Engineer: The target is a single-stranded DNA-binding protein from Lactobacillaceae, possibly just one domain of it, and the binder is a nanobody. Numbering runs sequentially along each chain, with no antibody scheme.

Target: MINIVALTGRLTKDIELRYTANGSAVSSFTLAVNRQFTNRNGDREADFINCVIWRKAAENLAKYTHKGSLIGLDGRVQTRTYENSEGKRMYITEIVVNNFSLLEPKPKGQGDPDVTDNDLPF

Starting binder: QVQLQESGGGSVQAGGSLTLSCAASGYISSDYAIGWFRQAPGKENEGVAAIFLRNGRTTYADSVKGRFTISRDNAKDTVYLRMNSLKPEDTAIYYCASIDPSFPGIIVVDYWGQGTQVTVSS

The two are predicted to dock like this:
């Protein structure tokens, strides 16, 4: 069955790695994804999307990003359940990340487009 | 920051007993478990026993059921593993760990102890 998600958003905190008993890296993180439009107050609302990333991809995400980093990711939706400290059954819907890309633009020295996208092959 | 410190390891003859201690400092969520893992030379890390912090529920690996008992002191800062009827195959480095149980079927560890050696002679 089709199950694919692609998102662009910002990390709400630095990535913290944890490890399974067998040594595989994992991180649970939240991606802030801005909605397309502003509300009546002029504010742009965001969706806060639960994500999990595994193994080498998790290590790379932690290595190359920080709180506020803009990334693109693709993955699949997965659900899991657990029982919290009060005995209440909790349901987690999250994106299992397959790939990510860093989308942070390079800093420019000034607003002048002197570093142009000239398509010169040299 | 959480620190876990094991003690109580050593050498005993087959059929003997040892009790391991895991002292926890710092905050660990009541949603978590604390468990013992072991690694014999050339073997993968293996779960031994765990105790859930919310309700004291315990779990054991089949290989140790009836011989090992995990418990927690009244001050809730120390977890014990009483090991009876020890066999040479119980020889391993034993690690204490804090476990996030919200990943069904997967053991995700937040913090590991340094390990304590248990050696069981024939």

Where is the site?

Analyst: It spans target strands carrying R18, V26, W54, R80 and Y82, plus the loops around A21 and S85. The structures and binding effects, however plausible, are computed rather than measured.

Engineer: The first candidate has Y to W at position 32 and R to Q at position 54. True or false: these edits boost the binder's affinity.

Analyst: False; predicted affinity falls sharply. In the starting binder, Y32 in CDR1 hydrogen-bonds to target R18, while R54 in CDR2 forms a salt bridge with target E83 and bonds to the N84 backbone. W lacks the hydroxyl and Q the charge, so either could be responsible. The candidate has no reliable pose, and the start remains the running best.

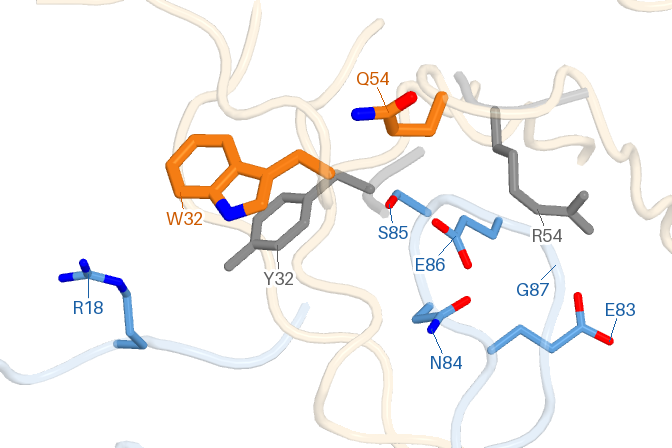
Y to W at position 32 and R to Q at position 54 near target R18 and E83, with old side chains gray, new ones orange and target residues blue. Only one of the repeated predictions is pictured each time, with dashes for its possible hydrogen bonds; the description keeps to bonds found in a majority of the models.

Engineer: Could you say whether the binder attaches better after D to G at position 31, Y to F at position 32 and S to D at position 102?

Analyst: No, it is predicted to attach far less well. Binder D31 bonds to the target's S85 backbone, and S102 in CDR3 bonds to target R80 and rests against Y82. The edits remove the D31 side chain and the hydroxyls at 32 and 102. Lost hydrogen bonds are a plausible cause, but the new contacts are too uncertain to read.

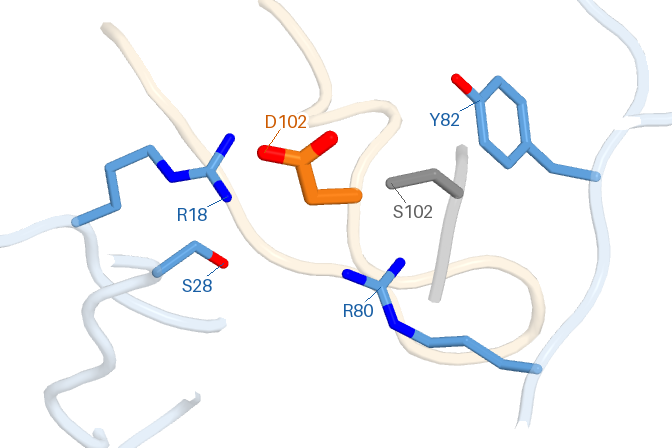
S to D at position 102, laid onto the earlier pose, near target R80 and Y82.

Engineer: Do Y to D at position 32, V to L at position 108 and D to Y at position 110 strengthen the binder's hold?

Analyst: No, modelled binding gets much weaker. All three original residues meet target R18: Y32 by a hydrogen bond, V108 by packing and D110 by a salt bridge. Changing that whole cluster may be too disruptive, though no dependable pose emerges to show how.

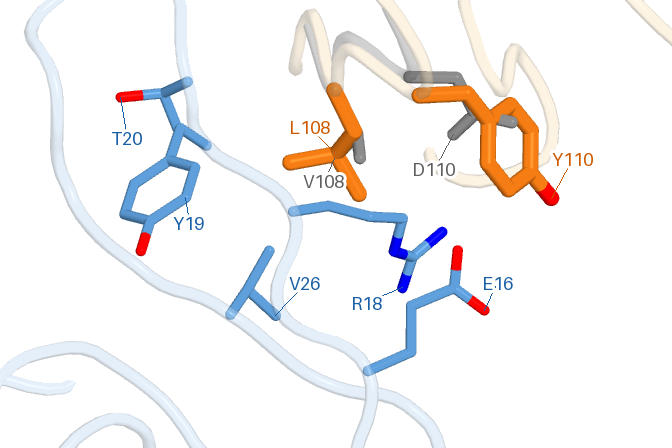
V to L at position 108 and D to Y at position 110 near target R18, Y19 and V26.

Engineer: True or false: P to I at position 101 with F to D at position 103 raises affinity.

Analyst: False; computed affinity goes down. In CDR3, P101 has no lasting target contact, but F103 lies against target W54 and R80. A small, charged D would probably cover that surface poorly. The placement is uncertain, however, and losing proline's stiffness could also matter.

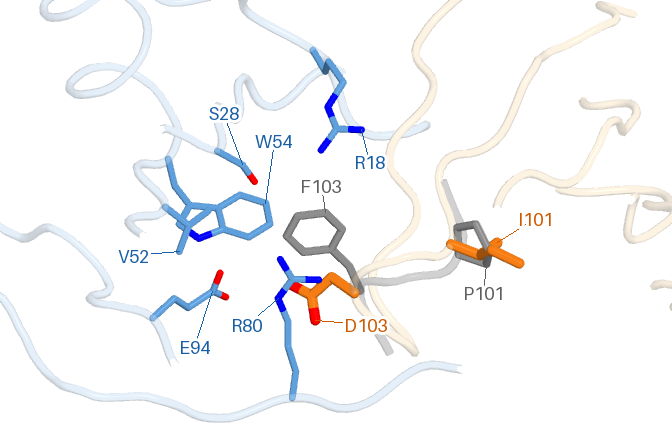
P to I at position 101 and F to D at position 103, laid onto the earlier pose, near target W54 and R80.

Engineer: Does the binder attach better after P to L at position 104?

Analyst: No, the prediction is about as before. Binder P104 rests on target R80, whereas L104 bonds to R80 through its backbone and reaches target Y82 and I92. The pose shifts, bringing binder F52 against target S85 but breaking the bridge from binder R54 to target E83. Gains and losses may cancel, and the edit is not kept.

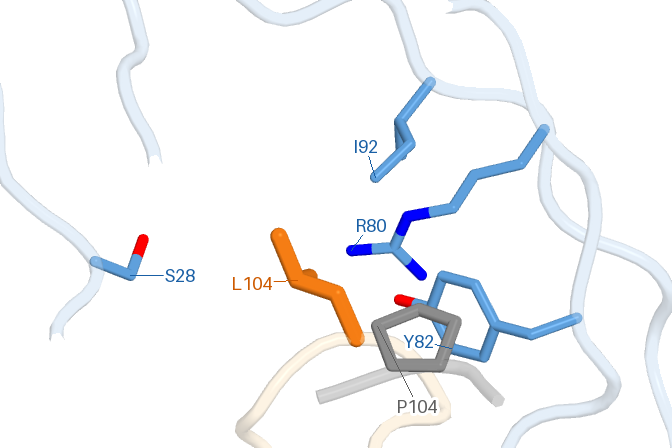
P to L at position 104 near target R80, Y82 and I92, with the old binder laid onto the new pose.

Engineer: Does I to M at position 107 strengthen the hold?

Analyst: No, predicted binding stays roughly where it was. This CDR3 residue keeps its backbone hydrogen bond with target A21, though it stops packing there. A bond between backbones needs no particular side chain, which may explain the tolerance. The start is still the running best.

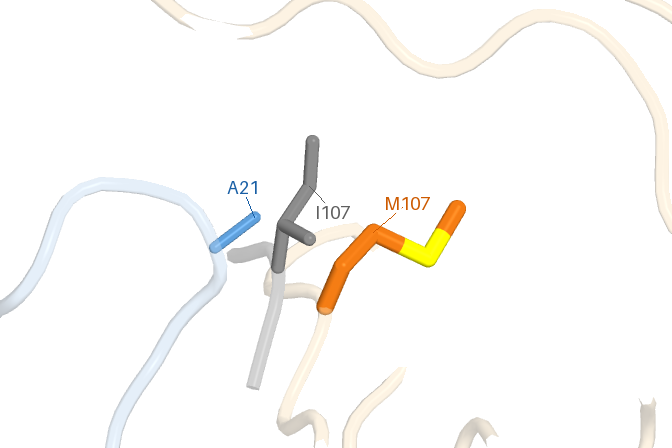
I to M at position 107 beside target A21.

Engineer: True or false: P to F at position 101 with P to L at position 104 boosts affinity.

Analyst: True, predicted affinity goes up, and this becomes the running best. The pose shifts, binder L104 again reaches target Y82 and I92, and binder F103 gains contact with target R18. Since L104 alone changes little, F101 seems to make the difference, at least alongside it. Yet F101, like P101, has no steady target contact, so its own contacts don't explain the gain. Replacing both prolines may let CDR3 settle differently.

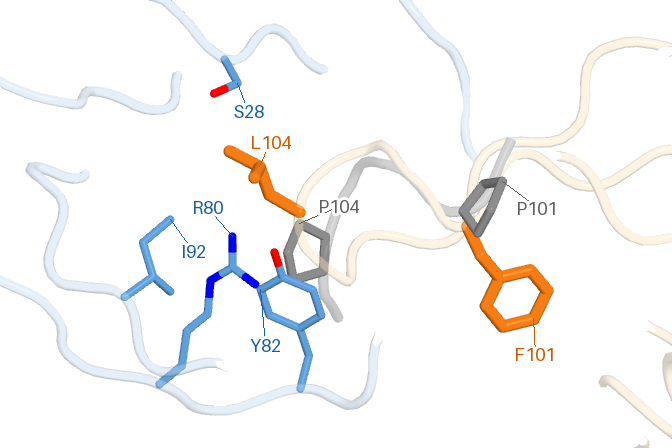
P to F at position 101 and P to L at position 104 near target R80, Y82 and I92, with the old binder laid onto the new pose.

Engineer: Could you say whether it attaches better after R to V at position 57 and D to H at position 110?

Analyst: No, it is expected to attach less well. R57 in CDR2 bonds to the target's S85 backbone, while the short V57 only grazes S85. Binder D110 pairs with target R18, while H110 has no regular partner. Either lost polar contact could account for the decline, and neither edit is kept.

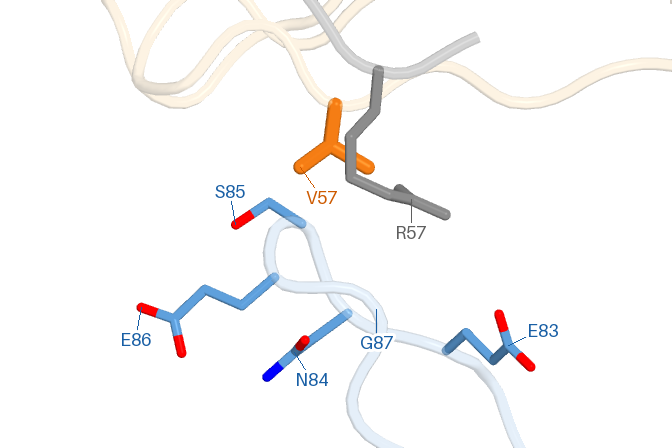
R to V at position 57 near target E83 through G87.

Engineer: Does R to K at position 54 strengthen the hold?

Analyst: No, computed binding is about the same. In the running best, binder R54 no longer holds onto the target, and K54 doesn't either. Swapping one free positive side chain for another presumably changes little, so R54 stays.

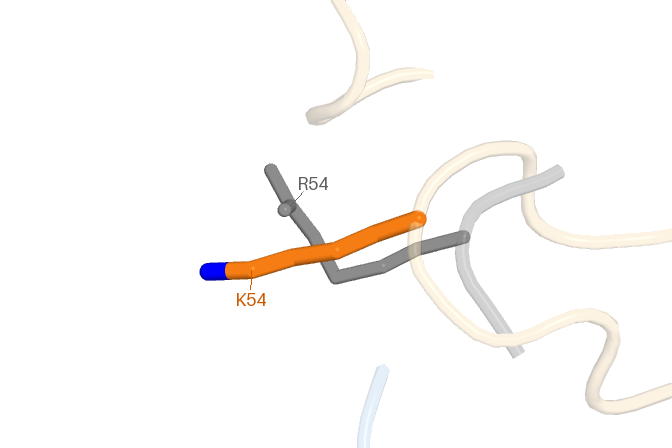
R to K at position 54, with no target residue close enough to draw.

Engineer: True or false: D to G at position 100 boosts affinity.

Analyst: True, predicted affinity rises greatly, making this the running best. Binder D100 packs and forms a salt bridge with target R18, which G100 hardly brushes. But the backbone of binder F101 now bonds to R18, and binder S102 bonds to target S28, while binder F103 gives up some packing. Glycine's small size and flexibility may let CDR3 find a fit worth more than the salt bridge.

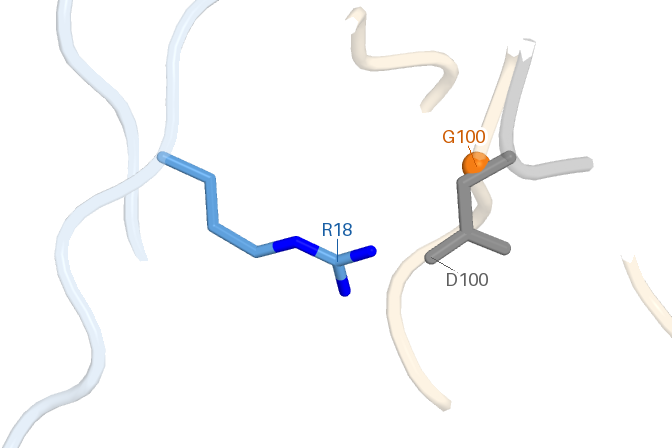
D to G at position 100 beside target R18.

Engineer: Is attachment better after S to A at position 30 and I to V at position 106?

Analyst: No, it is modelled as far poorer. Position 30 in CDR1 has no stable target contact either way. I106 in CDR3 sits on a hydrophobic patch of target V26, V52 and W54. The shorter V106 meets T20 and W54 instead, and binder L104 loses target I92. That points to position 106, though this pair doesn't isolate it.

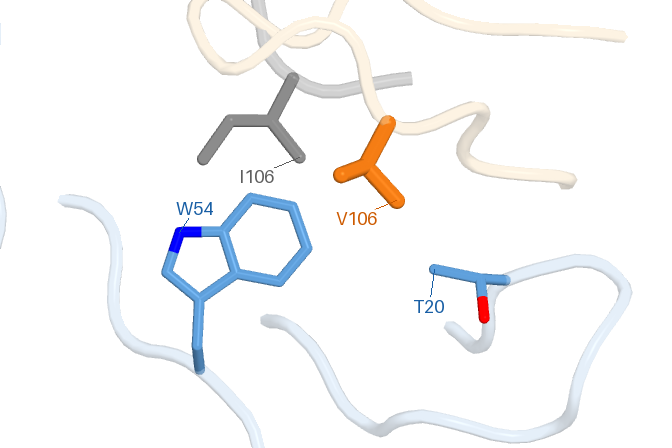
I to V at position 106 near target T20 and W54, with the old binder laid onto the new pose.

Engineer: Do R to L at position 57 and G to Y at position 105 strengthen the running best's hold?

Analyst: No, predicted binding gets much weaker. In the running best, R57 forms a salt bridge with target E83, which L cannot make. G105 in CDR3 skims target R80 and Y82, where a bulky Y might crowd the interface or distort the loop. Without a trustworthy pose, both remain guesses.

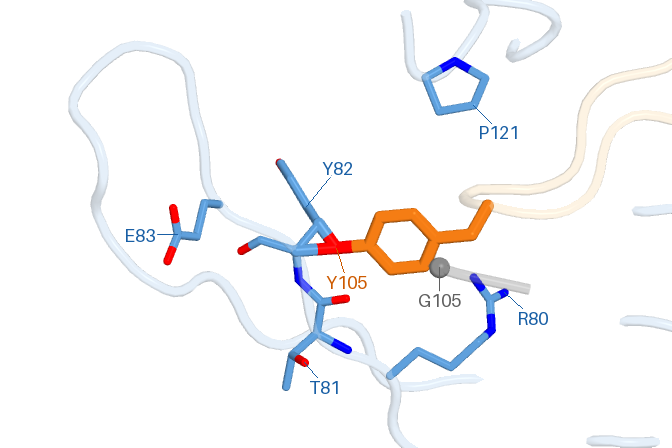
G to Y at position 105 near target R80 and Y82.

Engineer: True or false: I to V at position 106, on its own, raises affinity.

Analyst: False; computed affinity drops steeply, so this edit alone is enough to do the damage. The candidate has no settled placement. V is just one carbon smaller, which suggests that the binder needs the full reach of I106 to cover target V26, V52 and W54.

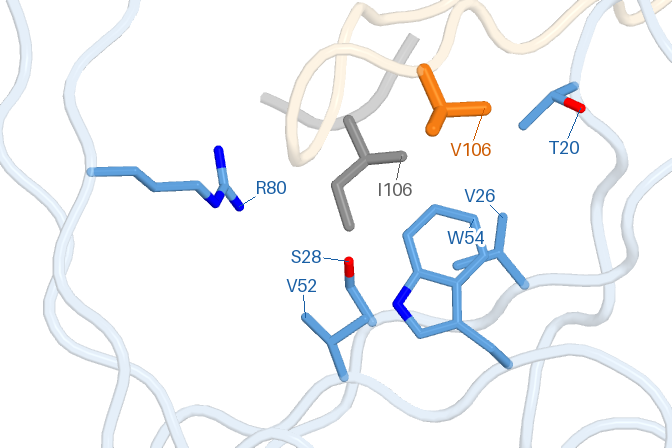
I to V at position 106, laid onto the earlier pose, near target V26, V52 and W54.

Engineer: Could you say whether it attaches better after Y to F at position 32 and V to P at position 108?

Analyst: No, it is predicted to attach far less well. F lacks the hydroxyl that binder Y32 offers target R18. Binder V108 lies against target R18 and Y19, and proline could bend the backbone there. No reliable pose separates these possibilities, and the running best is unchanged.

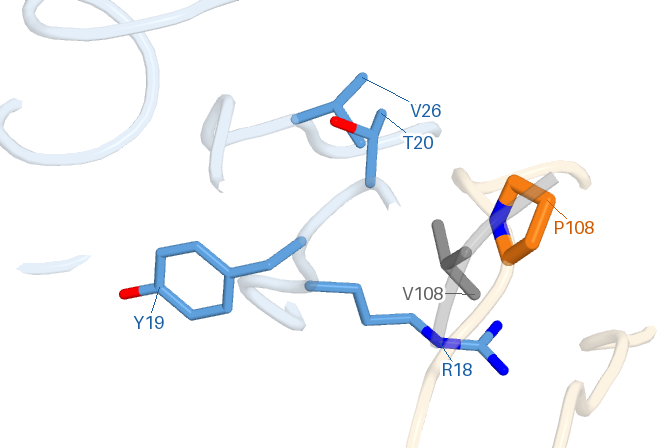
V to P at position 108, laid onto the earlier pose, near target R18 and Y19.

Engineer: Do F to W at position 101, V to W at position 108 and D to K at position 110 strengthen the hold?

Analyst: Yes, modelled binding strengthens, and this becomes the running best. Binder W101 leans on target S85, replacing F101's backbone bond to target R18. Binder W108 packs against R18, where V108 meets both R18 and Y19. K110 gives up the salt bridge to R18, and binder Y32 loses its bond there too. Elsewhere, binder E44 gains target N22, and binder R57 gains target E86 and G87. An aromatic ring against arginine may offset the polar losses, but no single edit can take the credit.

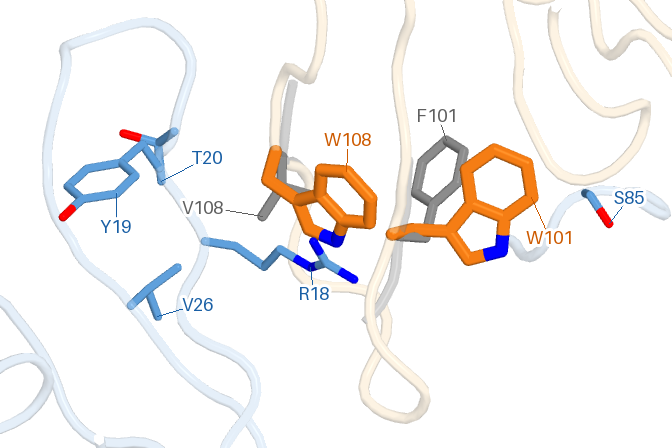
F to W at position 101 and V to W at position 108 near target R18, Y19 and S85.

Engineer: True or false: F to S at position 52 with W to S at position 101 boosts affinity.

Analyst: False; expected affinity falls a long way. F52 in CDR2 and W101 in CDR3 both press on target S85, and neither serine keeps that contact. Binder N55 also loses its bond to S85, and binder R57 leaves target E86 and G87. The rings may together brace the binder against this loop.

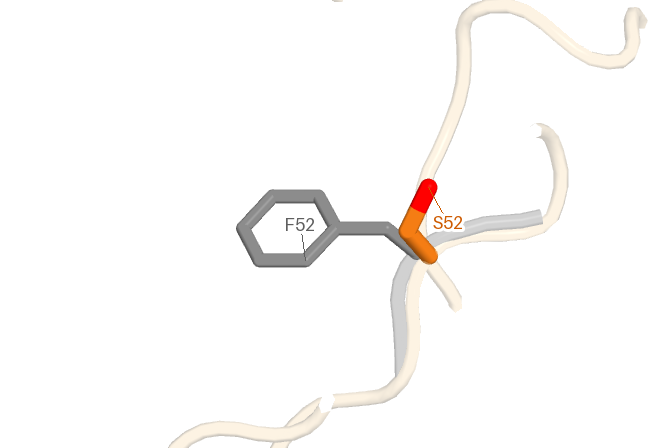
F to S at position 52, with the old binder laid onto the new pose and no target residue close enough to draw.

Engineer: Which design is best overall?

Analyst: The one carrying G100, W101, L104, W108 and K110, all in CDR3. It has a confidently modelled interface and is predicted to bind far better than the start.

Final binder: QVQLQESGGGSVQAGGSLTLSCAASGYISSDYAIGWFRQAPGKENEGVAAIFLRNGRTTYADSVKGRFTISRDNAKDTVYLRMNSLKPEDTAIYYCASIGWSFLGIIWVKYWGQGTQVTVSS

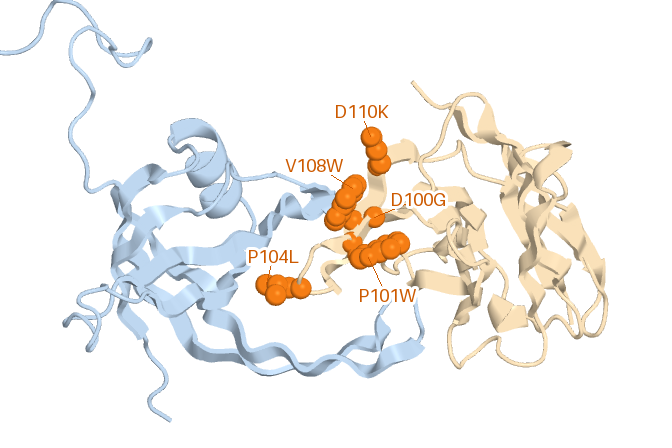
The whole final complex, with the target pale blue, the binder pale orange and side chains that differ from the start as orange spheres.

Engineer: What does this target want from a binder?

Analyst: The predictions favor a largely hydrophobic CDR3 across the target's strands. Binder I106 covers target V26, V52 and W54, L104 reaches target I92, and F103 lies on target S28 and F29, with S102 adding a hydrogen bond to S28. Position 100 does much better as G than as D. At target R18, packing by binder W108 works in combination with W101 and K110, even without a salt bridge.

At the target's S85 loop, they favor aromatic binder residues at 52 and 101, a hydrogen bond from N55, and a positive R57 facing target E83. The target's A21 loop rests on the binder's framework, beside a backbone bond from binder V109 to target Y19.

The clearest thing to avoid is shortening I106. The predictions also disfavor replacing Y32, making 57 hydrophobic, shrinking 52 and 101, or placing D at 102 or 103, Y at 105 or P at 108, although those warnings all come from combined edits.